The target is an isochorismatase-like domain-containing protein from Coriobacteriales.

Target sequence: MQITRTRTALLVIDAIEASDAVYEPDRATAAYRAGVARVVDACHEAGVPVLFCNDAHLPGLDQELRLWGDHGIAGRTRIFPEIDRREGDRIVPKRRYSAFFGTDLDLTLRELGVTCVIAVGADTNICVLHTLADAYFLAYDSIVVEDATLTFLCGTQEGAIEHCVKCYGSQIVSVAELVGALGEHTTA

Starting minibinder: SELREFLERVVADAMRTGSTAEERRRAVLDHIRDNYRGRLSFETIYYALHLLDKLDDEREARRRR

A model of the two together, with the target as the first chain:
């Protein structure tokens, strides 16, 4: 696969601990979190911009809190500790599923000259899917990292991946494939 | 507590009915979605899935002796 680093950005979608409670993750969640961390590191090494698109819900206002209960409250979320967040990384606070809806993400990506987005994060059927729908509407190409996205609320992972391919033309890769592709241009 | 007891019952049922780890994980998620009307945090779902892994490991350990 080929990645045009100067025109590509990584969207890390809700890779966050959404409350103060600390639970040891199940094996699938732990593997997903490690995969996200590997992709972030690889993007840093390759000079690919990294944008953390995080829930920043407002208590008493945001509709999503009535549906799902309290989670992702503005000022109370923490990016997964496995992830090496760098000072140059950008934060995009979001109040709906899509990282584009009601945010400055599109403006930022265009100022960076980005035409393709790589998506990691969760839920694959919700925030990832809806972000990629908006990306498609806004004419971005997309890459979905299948083992750095996680389904845990609704639908199936396979169904979400199929939807992204058929409806948005997304390219599907593994963490290993992506890291390998980004690394091809770093050898001296 | 009442939530913990609910989640333990959900996980126990998945252990009885799912033949693969993936099927058991899906069964836990579907059961929670379909049968609990209270507001759940995402971390509560993570707890249930962690408990499923723990019970799977304990069952595998007893089978190997």
């Amino acid at each position: 696969m080929q990645i045009t680093r100067t025109r590509t950005a990584l969207l890390v979608i809700d890779a966050i601990e959404a409350s103060d409670a600390v639970y040891e993750p199940d094996r699938a969640t732990a593997a997903y979190r490690a995969g996200v961390a590997r992709v972030v590191d690889a993007c840093h090494e390759a000079g690919v911009p990294v944008l953390f698109c995080n829930d920043a819900h407002l208590p008493g206002l945001d509709q999503e809190l009535r549906l799902w209960g309290d989670h992702g409250i503005a000022g109370r979320t923490r990016i997964f500790p496995e992830i090496d967040r760098r000072e140059g990384d950008r934060i995009v606070p979001k109040r709906r599923y899509s990282a584009f809806f009601g945010t400055d993400l599109d403006l930022t990506l265009r100022e960076l000259g980005v035409t393709c987005v790589i998506a990691v994060g969760a839920d694959t059927n919700i925030c990832v899917l809806h972000t990629l729908a908006d990306a498609y509407f806004l004419a971005y190409d997309s890459i979905v990292v299948e083992d750095a996205t996680l389904t845990f609320l609704c639908g199936t992972q396979e169904g979400a991946i199929e939807h992204c391919v058929k409806c948005y033309g997304s390219q599907i890769v593994s963490v290993a494939e992506l890291v390998g592709a980004l690394g091809e241009h770093t050898t001296a | 507590s009442e939530l913990r007891e609910f989640l333990e019952r959900v996980v126990a049922d998945a252990m009885r009915t799912g033949s693969t780890a993936e099927e058991r994980r899906r069964a836990v998620l579907d059961h929670i979605r379909d049968n609990y009307r209270g507001r759940l945090s995402f971390e509560t779902i993570y707890y249930a899935l962690h408990l499923l892994d723990k019970l799977d490991d304990e069952r595998e350990a007893r089978r190997r002796r």

All complex structures here are predictions, and every effect on binding is computed from them rather than measured.

The first candidate makes the swaps Y46H and Y47K in helix 3 of the starting binder, which has no reliable pose to assign contacts from. On evaluation, it is predicted to bind more strongly and becomes the current lead. His46 packs against the target's Tyr23 and Thr29, while Lys47 finds no steady partner. The smaller ring at 46 may fit better, though neither swap is tested alone.

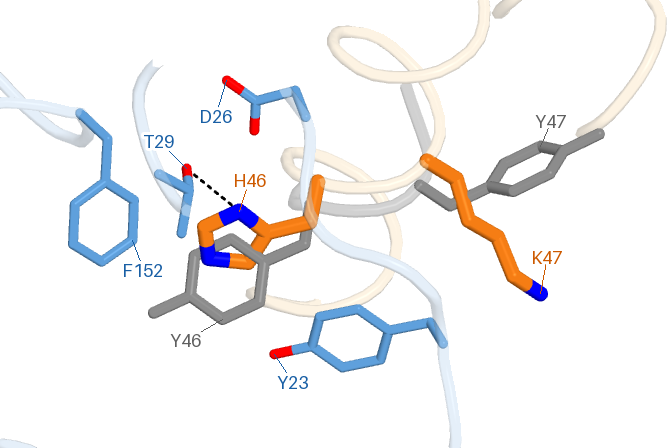
Y46H and Y47K near target Tyr23 and Thr29, with old side chains gray, new ones orange and target residues blue. These views use one predicted model apiece and draw its polar contacts as dashes; the discussion ignores those that don't recur across predictions.

H46R and H50D replace that histidine and another resting on the target's Glu24. Note: the pair is expected to weaken the complex greatly. No dependable pose remains. Aspartate may be repelled by the target's Glu24 and Asp26, and arginine may be too long.

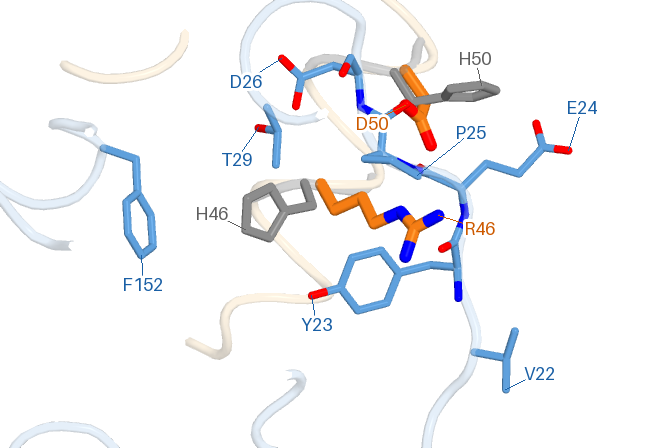
H46R and H50D overlaid on the lead's pose, near target Tyr23, Glu24 and Asp26.

G38V changes a loop glycine with no steady contact, and H46W enlarges the ring beside the target's Tyr23 and Thr29. This candidate should bind less avidly than the current lead. Its placement is uncertain; tryptophan may crowd the site, or valine may strain the loop.

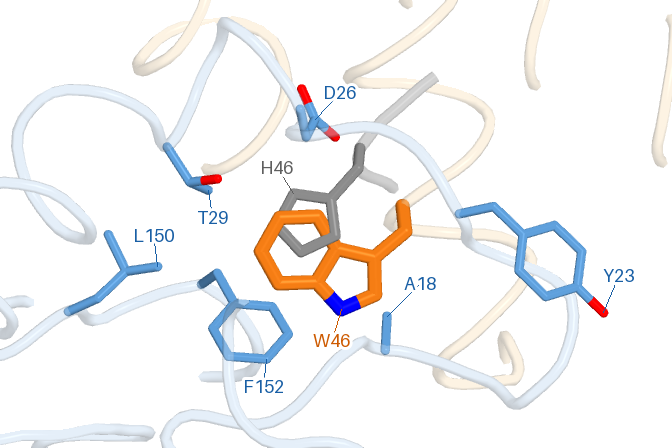
H46W near target Tyr23, Thr29 and Phe152.

In helix 2, R25V and L29V alter residues lying against the target's Ala28 and Phe152, respectively. Bottom line: poorer predicted binding. The pose becomes unreliable, perhaps because valine is short and ill suited to helices.

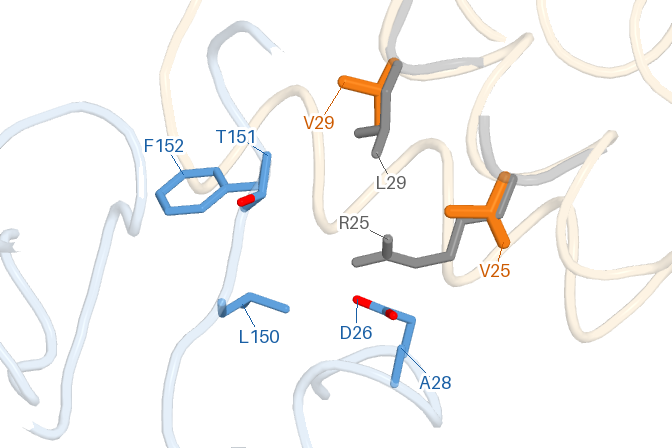
R25V and L29V overlaid on the lead's pose, near target Ala28 and Phe152.

F42L replaces a ring touching the target's His71, Phe152 and Leu153, while L49I changes a leucine on its Asp26. Evaluated together, they give much weaker predicted binding. No clear docking emerges, plausibly because leucine cannot fill the ring's place in that largely aromatic cluster.

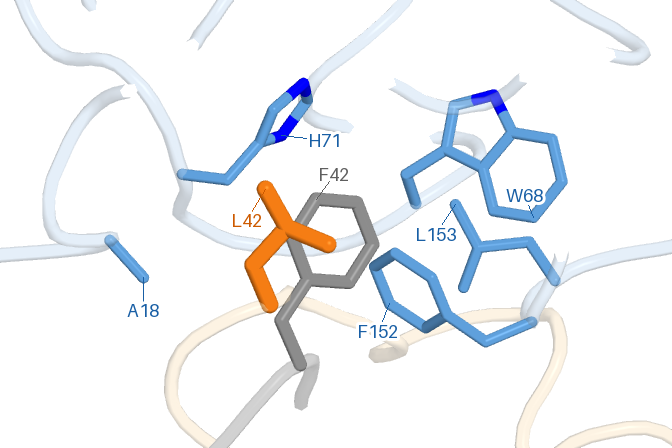
F42L among target Trp68, His71, Phe152 and Leu153.

R25V, at the contact with the target's Ala28, now comes with R26L, at a salt bridge to its Glu158. These swaps are expected to weaken the complex sharply. The model cannot place the binder with confidence. Leucine cannot pair with glutamate, but Val25 is again a suspect.

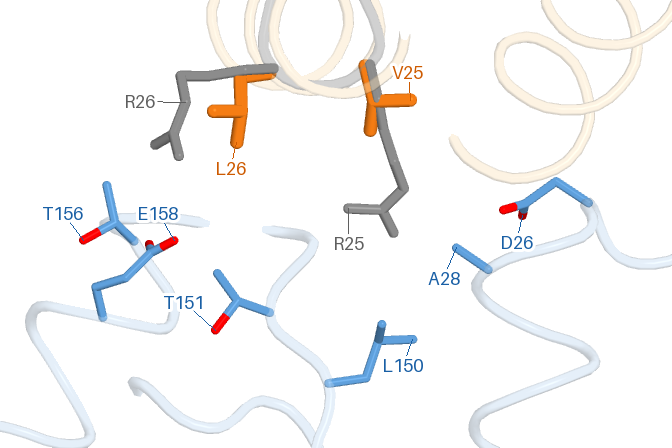
R25V and R26L overlaid on the lead's pose, near target Ala28 and Glu158.

R26A and D57Q replace residues forming salt bridges with the target's Glu158 and Arg27. The binder should hold on about as avidly as the current lead, which stays. Ala26 has no steady contact, and Gln57 still leans on target Arg27. Binder Arg25 gains a salt bridge to target Asp26, and Phe42 reaches target Trp68, possibly offsetting the losses. Neither original bridge appears essential.

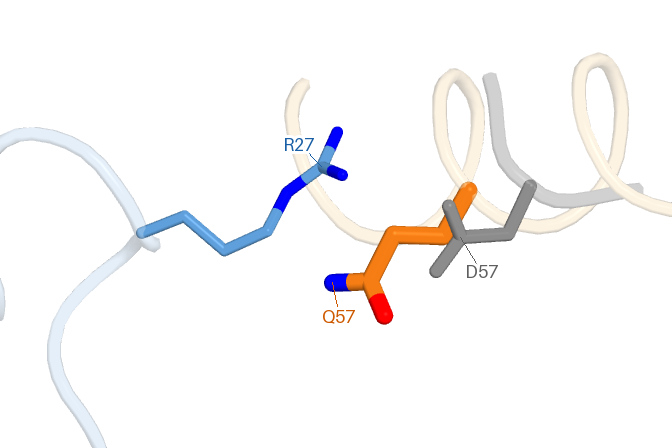
D57Q beside target Arg27.

R26F and H46Y put large rings at the bridge to the target's Glu158 and the contact with its Tyr23 and Thr29. The bottom line is poorer predicted binding. The pose is unresolved, as with every larger residue tried at 46, which suggests limited room, although other swaps always accompany them.

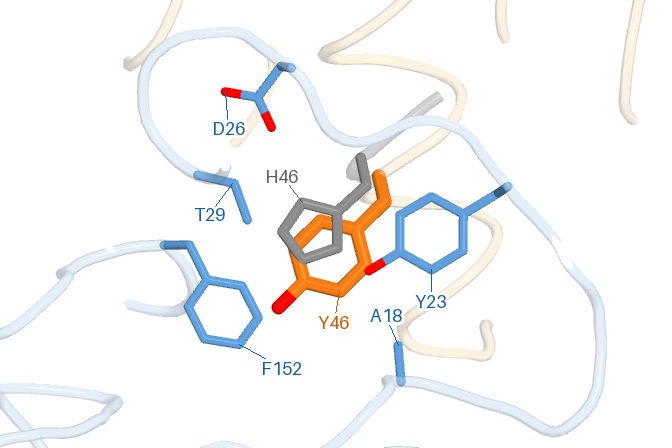
H46Y near target Tyr23, Thr29 and Phe152.

R25K and R33M change helix 2 arginines resting on the target's Ala28 and Cys154. This candidate is predicted to bind far more strongly and becomes the current lead, keeping His46 and Lys47. Lys25 only grazes the target, whereas Met33 packs against its Trp68 and Leu153. Binder Arg37 also settles on target Leu67 and Trp68, and His46 trades target Thr29 for Phe152, while the Glu158 bridge disappears. An uncharged, flexible chain probably suits this hydrophobic patch, though Lys25 may contribute.

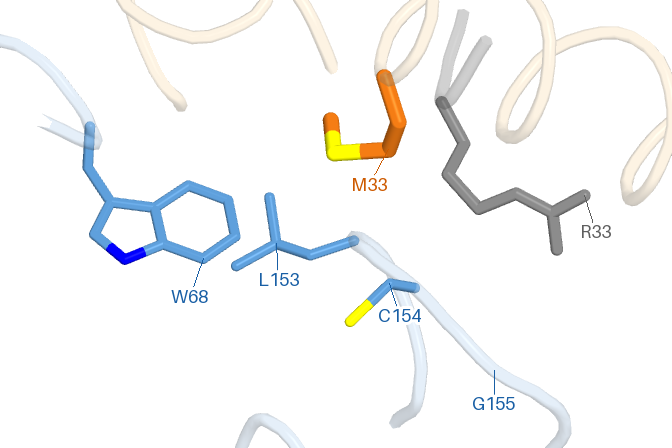
R33M near target Trp68, Leu153 and Cys154.

L29S and R37Q shorten residues covering the target's Phe152 and its Leu67 and Trp68, respectively. Note that a much weaker complex is expected. Ser29 hydrogen-bonds to the backbone of target Phe152, and Gln37 has no steady contact. One polar bond apparently cannot replace the lost packing.

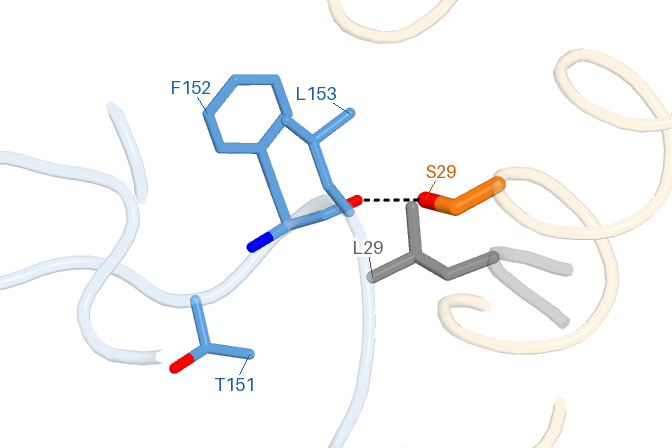
L29S near target Thr151, Phe152 and Leu153.

R37Q, at the target's Leu67 and Trp68, is next paired with H31Q, at a position without steady contact. The binder should bind less avidly than the current lead. Gln31 stays free, and Gln37 keeps only target Trp68. Arginine's length and ability to stack on aromatic rings may matter here.

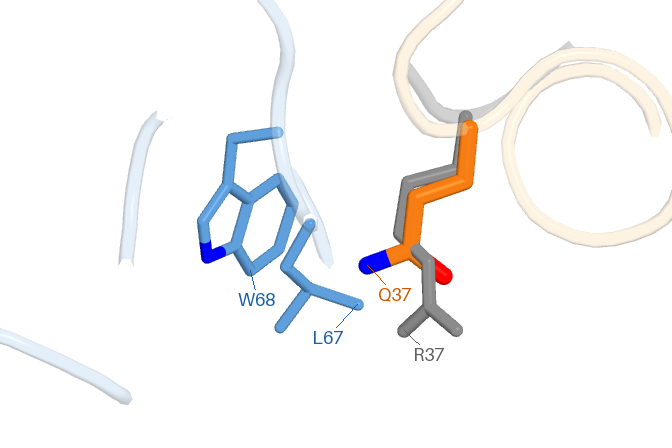
R37Q beside target Leu67 and Trp68.

L29M and L49V replace leucines on the target's Phe152 and Asp26. Bottom line: a predicted drop in binding. Both contacts survive, and Met29 adds target Leu153, but binder Phe42 leaves target Phe152 and His50 loses a hydrogen bond to target Glu24. The swaps may unsettle their neighbors.

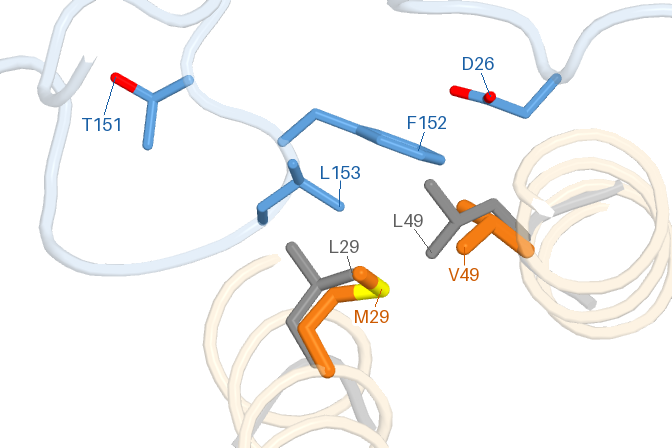
L29M and L49V near target Asp26, Phe152 and Leu153.

H31Q and T44S alter two helical residues with no steady hold on the target. Once evaluated, this binder is predicted to bind more weakly. Neither new residue engages the target, so contacts do not explain the result. H31Q may also share the blame in its pairing with R37Q.

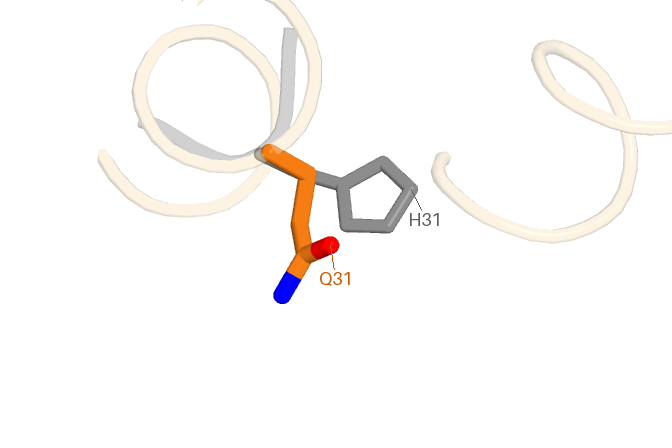
H31Q, with no target residue near enough to draw.

R37E reverses the charge beside the target's Leu67 and Trp68, and K47R changes a lysine now lying on its Tyr23. The pair is expected to weaken the complex substantially. Both positions lose contact, Met33 leaves target Leu153, and His50 loses its hydrogen bond. A shorter, acidic residue probably covers the tryptophan poorly, though Arg47 may also cost something.

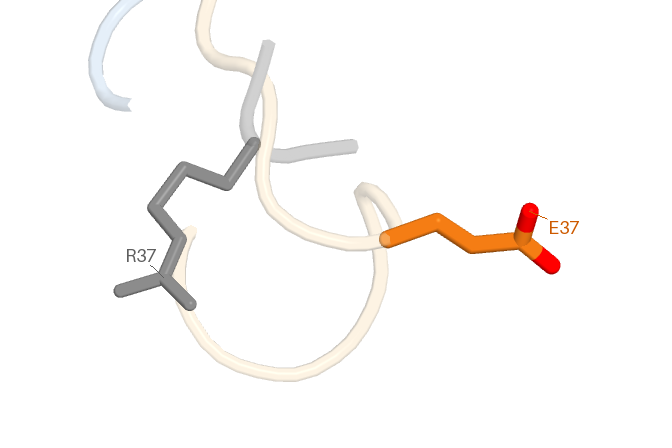
R37E with the old binder overlaid on the new pose and no target residue near enough to draw.

G38N changes a glycine skimming the target's Leu67 to Gly69. H50V replaces a histidine that hydrogen-bonds to its Glu24 and packs along Glu24, Pro25 and Asp26. This candidate should bind far less avidly. Asn38 still only brushes the surface, and Val50 retains just target Asp26. Losing a hydrogen-bonding ring on this acidic loop is the likelier cause.

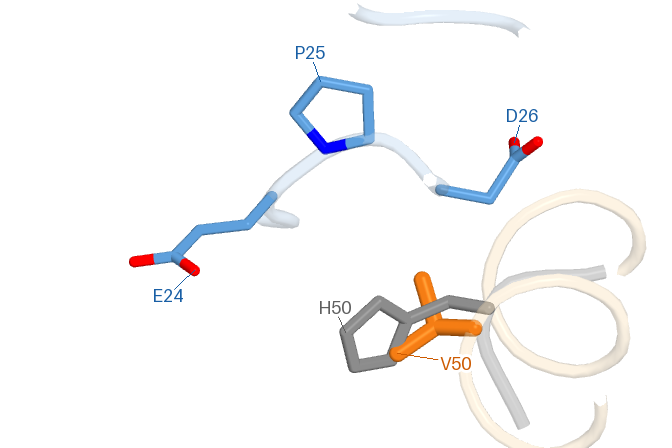
H50V beside target Glu24, Pro25 and Asp26.

E43W replaces a glutamate that bonds to the backbone of the target's Ala18 and touches its Ala21 and Tyr23; D57V changes the aspartate bridging to its Arg27. The bottom line is much poorer predicted binding. Trp43 lies against target Ile16, Glu17, Ala18 and His71 without that bond. Val57 touches target Arg27, which now pairs with binder Glu60, while Leu49 and His50 leave target Asp26. The bulky ring may displace helix 3.

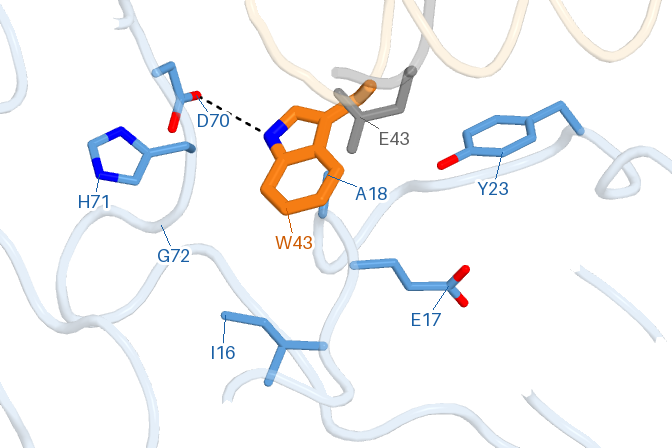
E43W near target Ile16, Glu17, Ala18 and His71.

L29M and M33L exchange the residue types on the target's Phe152 and on its Trp68 and Leu153. Evaluation predicts weaker binding than the current lead. All those contacts persist, and Leu33 adds target Cys154, so they offer no clear explanation; shape may matter beyond hydrophobicity.

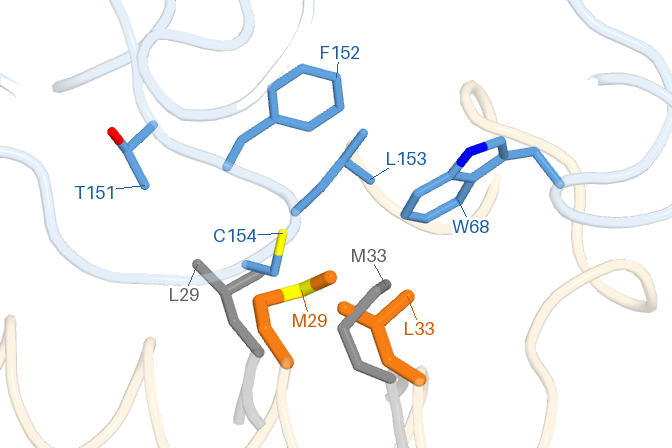
M33L and L29M near target Trp68, Phe152, Leu153 and Cys154.

R26K changes an arginine now hydrogen-bonded to the backbone of the target's Gly155, and D57W replaces the partner of its Arg27. Note: a far weaker complex is expected. No trustworthy pose remains. Since alanine at 26 and glutamine at 57 are tolerated in the earlier lead, tryptophan's bulk is a plausible cause.

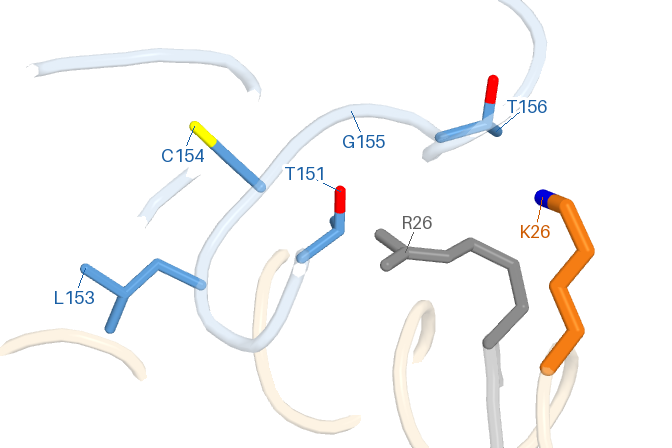
R26K overlaid on the lead's pose, near target Cys154, Gly155 and Thr156.

The best design overall carries R25K, R33M, Y46H and Y47K. It has a confidently modelled interface and is predicted to bind far more strongly than the start.

Final sequence: SELREFLERVVADAMRTGSTAEERKRAVLDHIMDNYRGRLSFETIHKALHLLDKLDDEREARRRR

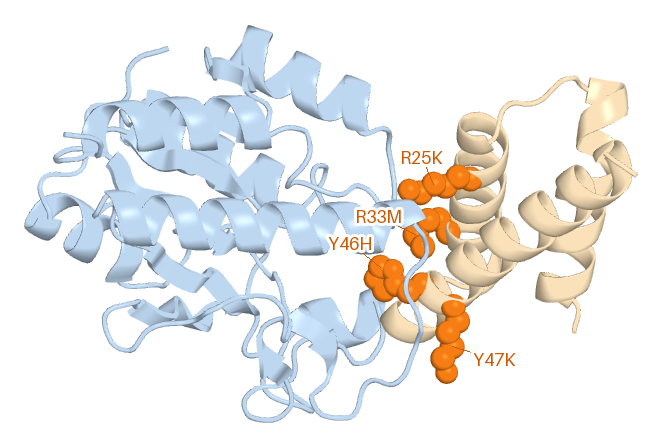
The final complex, with the target pale blue, the binder pale orange and side chains changed from the start as orange spheres.

The predictions favor covering the target's Leu67, Trp68, Phe152 and Leu153 with the binder's Leu29, flexible Met33, long Arg37 and aromatic Phe42. Along the target's Ala18 to Asp26 stretch, they favor Glu43 for a backbone hydrogen bond, compact His46, Lys47 and Leu49 for packing, and His50 to bond with target Glu24. Binder Asp53 and Asp57 pair with the target's Arg27, and binder Arg26 reaches its Gly155 backbone, although positions 26 and 57 show some tolerance.

With the caution that every swap is tested in a pair, the predictions disfavor large rings at binder positions 26, 43, 46 and 57, acids at 37 and 50, valine at 25, and shorter side chains at 29, 37, 42, 49 and 50.